# Mutating a minibinder against a KR domain-containing protein

The target was a KR domain-containing protein from Sphingomonadales, possibly a single domain of it.

Target sequence: MQRLVADGARVLFTGSNAQKAQSLIDETGATFVQAAVQSPDDWARIGDIVRRDFGRLDIAFANAGTERGDANVEAVTLDAWNEIIAINQTGVLLTLKSAIALMKDNPSGSGGSIIVNSSMNAHRALSNYISYSVTKAAVVAMVKSVAIHCGLQRLNIRCNAILPGVVETDMIAGIIAGCPDPDAARAAYEGMSPMGRMAKLEEIAGLVAYLSSDEAAFINGADYVIDGASTAGMTGV

Starting binder: GTEEIVEDAISYLERLAKKSKDPEKSKKLVERVKKVLEKIEKDDDDDDDDDDMILLILIIAALIYIRNGGKANVILLLASDDD

All structures and binding outcomes here were predicted by a model, and none was measured experimentally.

## Design 1

The first design changed D to L at position 8, Y to W at 65, I to L at 75 and L to M at 77. Predicted affinity fell sharply.

In helix 1, L8 removed a negative charge near target E202, while W65 in helix 3 hydrogen-bonded to the backbone of target D7. The strand residues L75 and M77 kept their backbone pairing and added packing on target V11 and F13, respectively. These apparent gains left the decline unexplained.

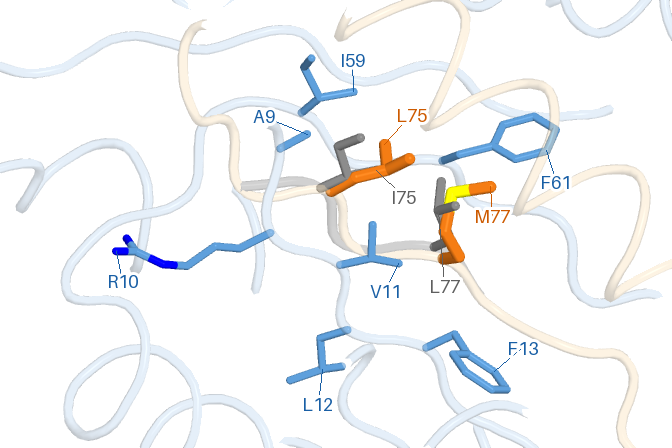
Mutations I to L at 75 and L to M at 77 near target V11, F13, I59 and F61, with old side chains gray, new ones orange and target residues blue. Dashes in these pictures mark polar contacts in a single prediction; a bond that most other predictions lack is treated as absent in the text.

## Design 2

Changing L to W at position 63 and L to T at 78 was predicted to be deleterious.

W63 kept helix 3 against target A205 and A209 and also reached G206. Just past the binder's strand, L78 had nestled among target T14, W43, A62 and T95. Threonine retained only W43 of these, adding V37 and hydrogen bonds to the target backbone. Either the polar residue in this largely hydrophobic pocket or the bulky tryptophan could have been responsible.

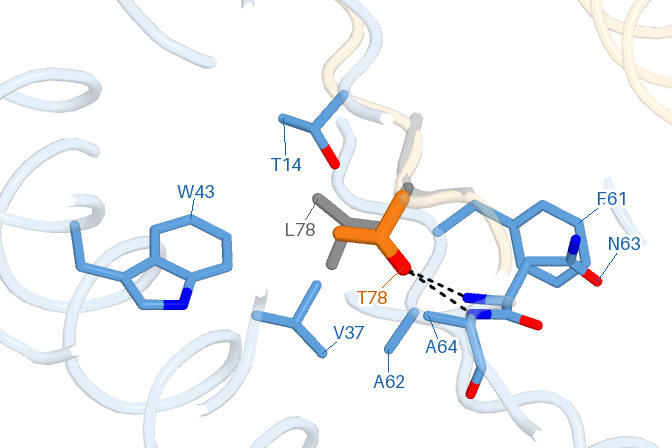
L to T at 78, with target T14, V37, W43 and A62.

## Design 3

This design combined D to G at position 50, D to P at 52, I to H at 64 and L to V at 78. It came out behind in the prediction.

D52, in helix 3, had hydrogen-bonded to target T169 and the backbone of D170 and M171. Proline could make none of those bonds, a plausible cost, although G50 gained a backbone bond to target D170. H64 traded target A209 for S212, and V78 held target W43 and T95 but lost its packing on T14 and A62.

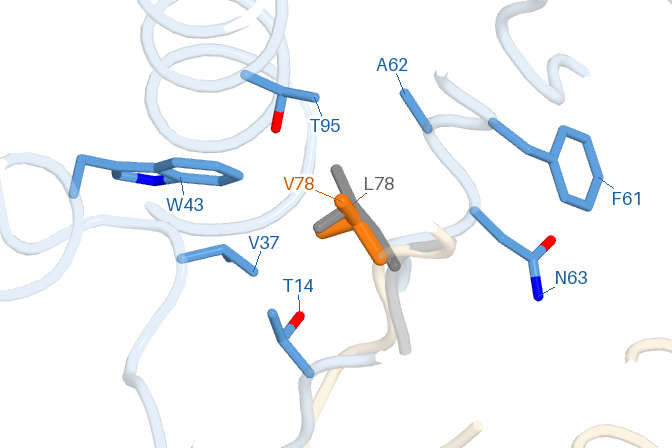
L to V at 78, with target T14, W43, A62 and T95.

## Design 4

With I to F at position 60 and D to Y at 83, predicted affinity decreased.

The binder's last residue only grazed the target in either form. F60 met the same target residues as isoleucine had: F61, A205 and V208. However, binder L56 lost target A205 and binder K39 lost its salt bridge to target E27, suggesting that the larger ring nudged the helices out of place.

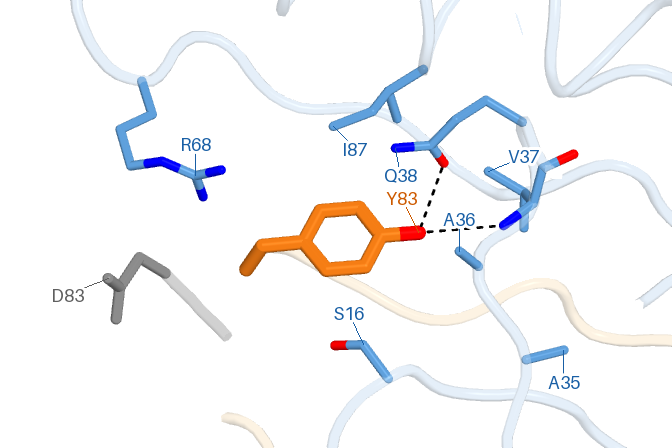
D to Y at 83 near target S16 and R68, with the old binder overlaid on the new pose.

## Design 5

Replacing I with Y at position 60 and D with L at 82 was far inferior by the score.

In the tail, L82 added contacts with target G15 and N17. Y60, though, found no stable contact, binder L56 left target L201 and A205, and binder D52 lost its bond to target T169. As with phenylalanine, an aromatic ring may have been too bulky for this hydrophobic site.

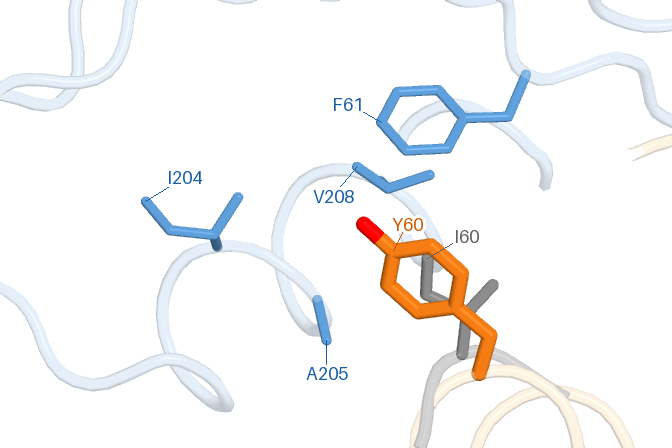
I to Y at 60, with target F61, A205 and V208.

## Design 6

Two mutations, D to S at position 8 and D to K at 48, were together expected to enhance affinity. This became the working design.

Both aspartates had sat near negative charges on the target. S8 now hydrogen-bonded to target E202, and K48, in helix 3, still packed on target D170 and M171 without the like charge. Relief of repulsion was the likely benefit, though neither mutation was tried alone.

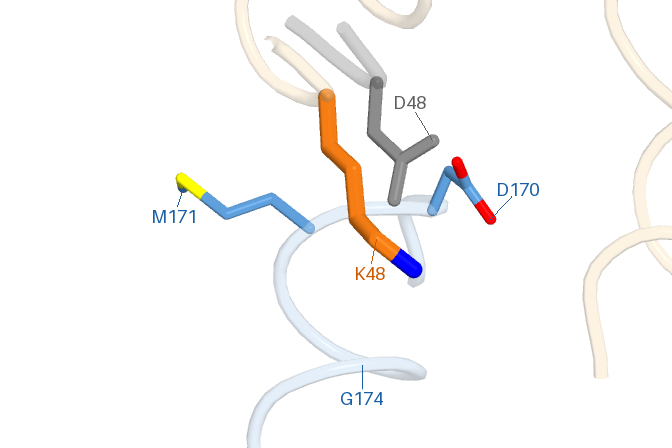
D to K at 48, with target D170 and M171.

## Design 7

Changing L to E at position 63 and R to S at 67 was predicted to be neutral, so the working design stayed.

E63 kept target A209 but lost A205. At position 67, serine gave up arginine's packing on target A209 and its salt bridge to E215. This end of helix 3 apparently tolerated lost contacts.

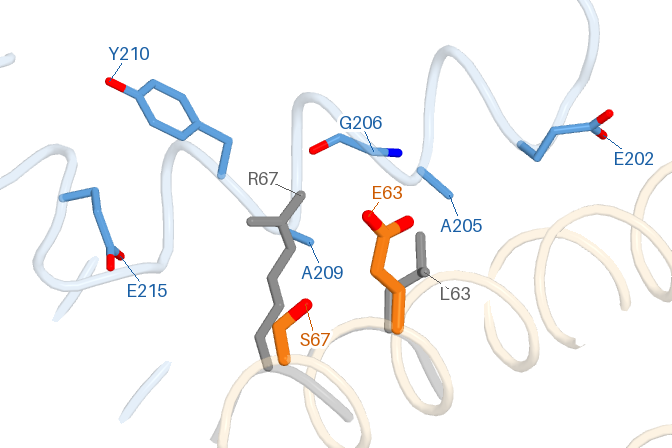
L to E at 63 and R to S at 67, with target A205, A209 and E215.

## Design 8

The next design changed L to H at position 55, I to L at 75, L to V at 77 and L to G at 78. Predicted affinity increased, and all four mutations entered the working design.

The contacts indicated that the binder's strand had slid by one residue. L75 took over the site that L76 had occupied, among target L12, W43, L57 and A60. V77 assumed L78's packing on target W43 and backbone pairing with F61 and N63, while G78 paired with target T14. In helix 3, H55 only brushed target L201, where leucine had packed.

The shift could explain why losing L78 was acceptable here: another hydrophobic residue took its place. No single mutation could be credited.

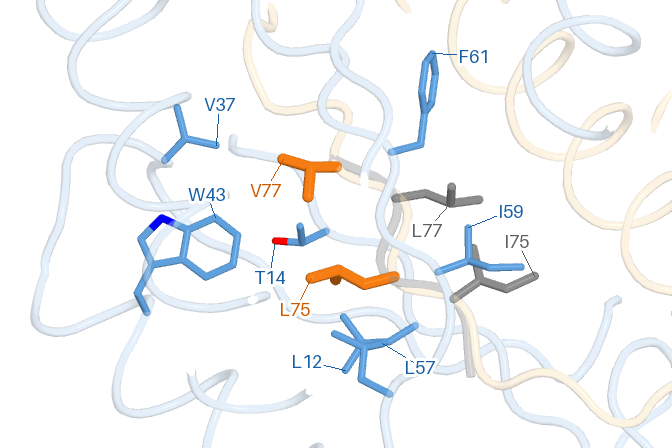
I to L at 75 and L to V at 77, with target L12, W43, L57 and F61.

## Design 9

D to R at position 52, paired with L to M at 56, was expected to reduce affinity greatly.

Arginine removed a like charge near target D170 but forfeited aspartate's hydrogen bonds to the T169–M171 segment. Nearby in helix 3, M56 touched target L201 in place of leucine's F61, I204 and A205. Either loss could have outweighed the better charge match.

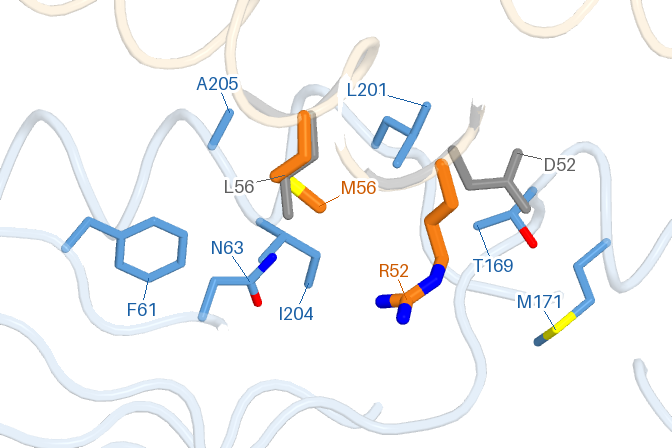
D to R at 52 and L to M at 56, with target F61, T169, M171, L201 and A205.

## Design 10

The design with D to Y at position 52 and D to T at 81 was inferior by the score.

Y52 packed on target T169 and L201 without restoring the hydrogen bonds. A short carboxylate probably suited this site because it could accept bonds from backbone amides. The tail also loosened, as T81 lost aspartate's bonds to target S16.

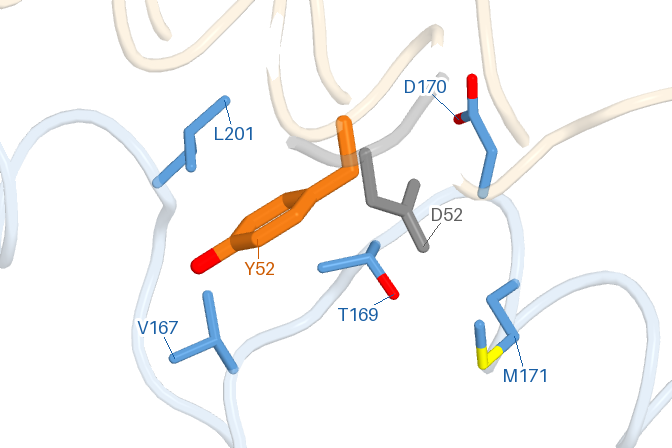
D to Y at 52, with target T169, D170, M171 and L201.

## Design 11

After A to L at position 72 and L to P at 75, predicted affinity dropped steeply.

In the loop before the strand, L72 gained contacts with target G8 and A9. P75 left the target's W43 pocket for F54, R56 and L57 and lost its backbone pairing with I59 and F61. Proline lacks an amide hydrogen, so it likely disrupted the shared sheet.

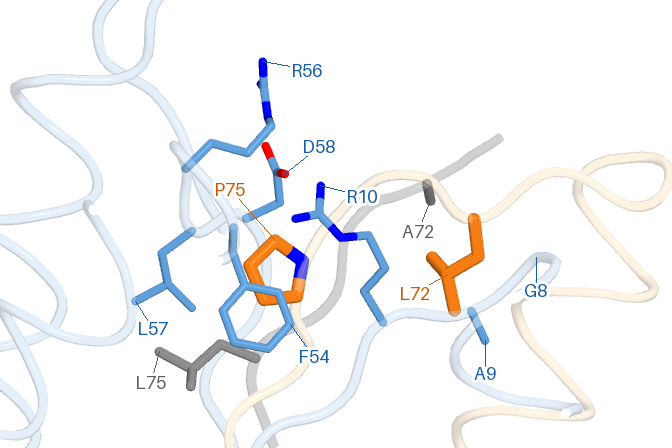
A to L at 72 and L to P at 75 near target G8, A9, F54 and L57, with the old binder overlaid on the new pose.

## Design 12

This design changed T to N at position 2, I to L at 40, Y to A at 65 and R to A at 67. It came out about level in the prediction and was not kept.

N2 in helix 1 and L40 in helix 2 preserved packing on target D170 and L24, respectively. A65 touched target G8, where tyrosine had only skimmed L4. A67 shed arginine's contacts with target A209, S213 and E215, again suggesting that the salt bridge was dispensable.

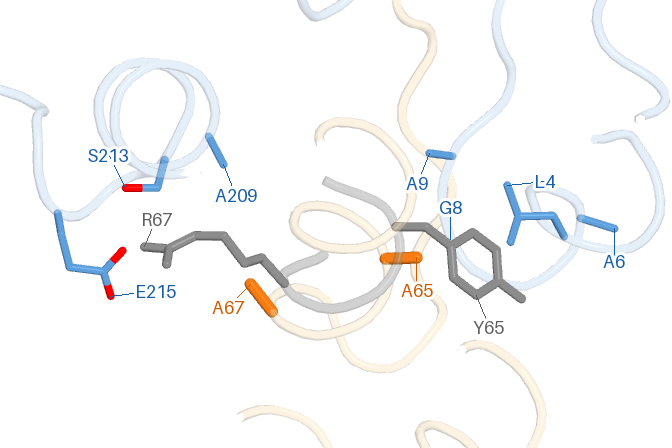
Y to A at 65 and R to A at 67, with target G8, A209, S213 and E215.

## Design 13

Predicted affinity was essentially unchanged by L to M at position 29 and R to Y at 32, and the working design stood.

Both positions lay in helix 2. M29 packed on target L4, as leucine had. Y32 joined it there, exchanging a hydrogen bond to the backbone of target Q2 for bonds to the backbone of E27 and T28, seemingly an even trade.

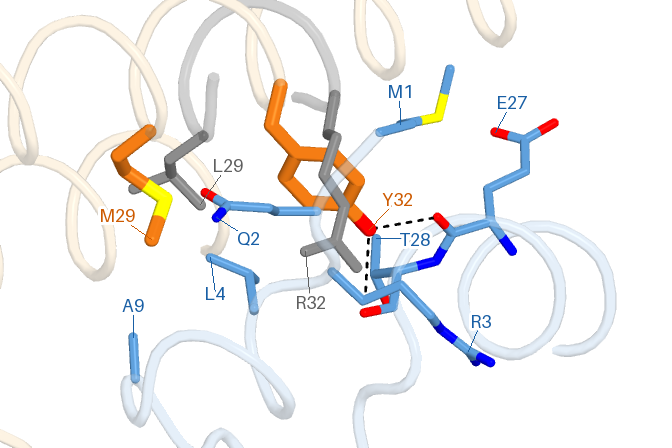
L to M at 29 and R to Y at 32, with target Q2, L4, E27 and T28.

## Design 14

A design carrying I to F at position 40, D to N at 52, R to E at 67 and A to E at 79 came out far behind in the prediction.

F40 loosened from target L24, neither N52 nor E67 held a lasting contact, and E79 moved from target V37 to A64 and I87. Even asparagine failed to keep D52's bonds, hinting that the carboxylate mattered, though the other mutations clouded the comparison.

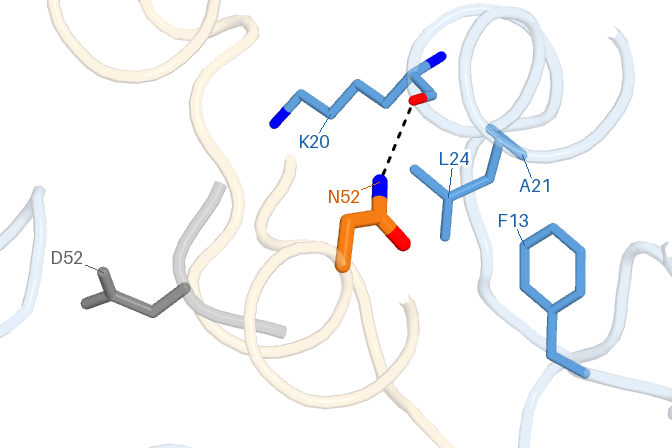
D to N at 52 and target F13, K20, A21 and L24, with the old binder overlaid on the new pose.

## Design 15

Changing I to M at position 57 and A to K at 72 was predicted to be beneficial, and both were carried into the working design.

M57, in helix 3, stayed on target F13, now joined by binder L58. K72 packed on target D58 and I59, which alanine had hardly reached. Fuller packing may explain the gain, and a positive charge suited the neighborhood of D58, although no salt bridge appeared.

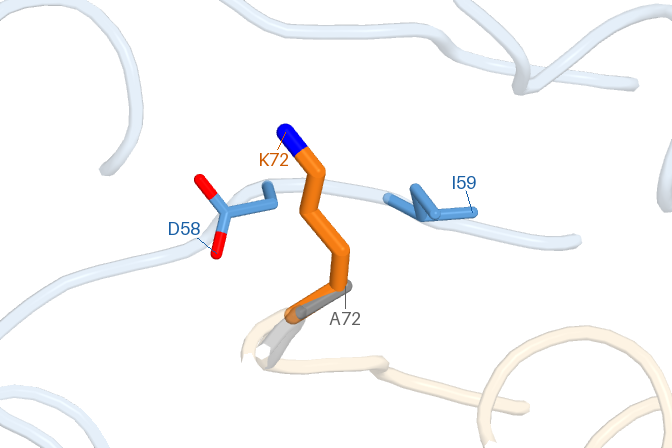
A to K at 72, with target D58 and I59.

## Design 16

Mutating D to H at position 52, R to A at 67, N to Y at 73 and A to N at 79 was expected to reduce affinity.

H52 packed on target T169 and M171 without hydrogen bonds, and binder K48 and D49 lost their packing on that segment. A67 made no stable contact. Y73 kept its strand pairing but lost asparagine's bonds to the backbone of target F54 and R56, while N79 swapped backbone pairing with target S16 for a bond to G65. The lost hydrogen bonds were a plausible cause.

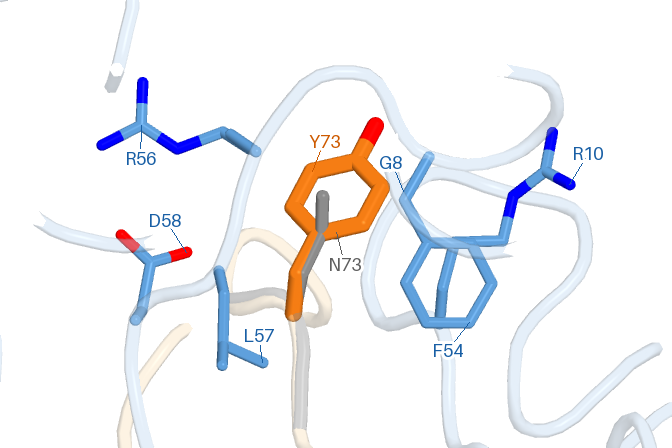
N to Y at 73, with target R10, F54, R56 and D58.

## What the predictions favor

Design 15 was the best overall, far superior to the start by the score, with a confidently predicted interface. It carried the mutations from designs 6, 8 and 15.

Final binder: GTEEIVESAISYLERLAKKSKDPEKSKKLVERVKKVLEKIEKDDDDDKDDDDMIHLMLIIAALIYIRNGGKKNVLLVGASDDD

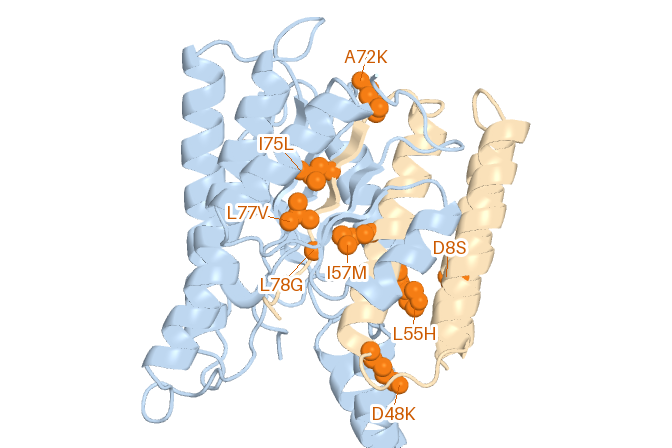
The final complex, with the target pale blue, the binder pale orange and side chains that differ from the start as orange spheres.

The predictions favored a binder strand paired on both sides, with the target's R10–T14 and D58–A64 segments. In the final register, L75 and V77 supplied hydrophobic side chains against target W43, followed by glycine at 78, while N73 bonded to the target backbone and K72 lay against target D58.

Along helix 3, they favored aliphatic L56 and I60 against target F61 and A205, with M57 and L58 on target F13. Aspartate was preferred at 52, bonding to target T169–M171: every design that replaced it fell behind, though each carried other mutations too. Serine at 8 and lysine at 48 together suited target E202 and D170 better than aspartates did. Binder positions 29, 32 and 67 appeared more forgiving.

The predictions argued against proline within the strand, aromatic rings at 60, and giving up D52's hydrogen bonds merely to remove a like charge.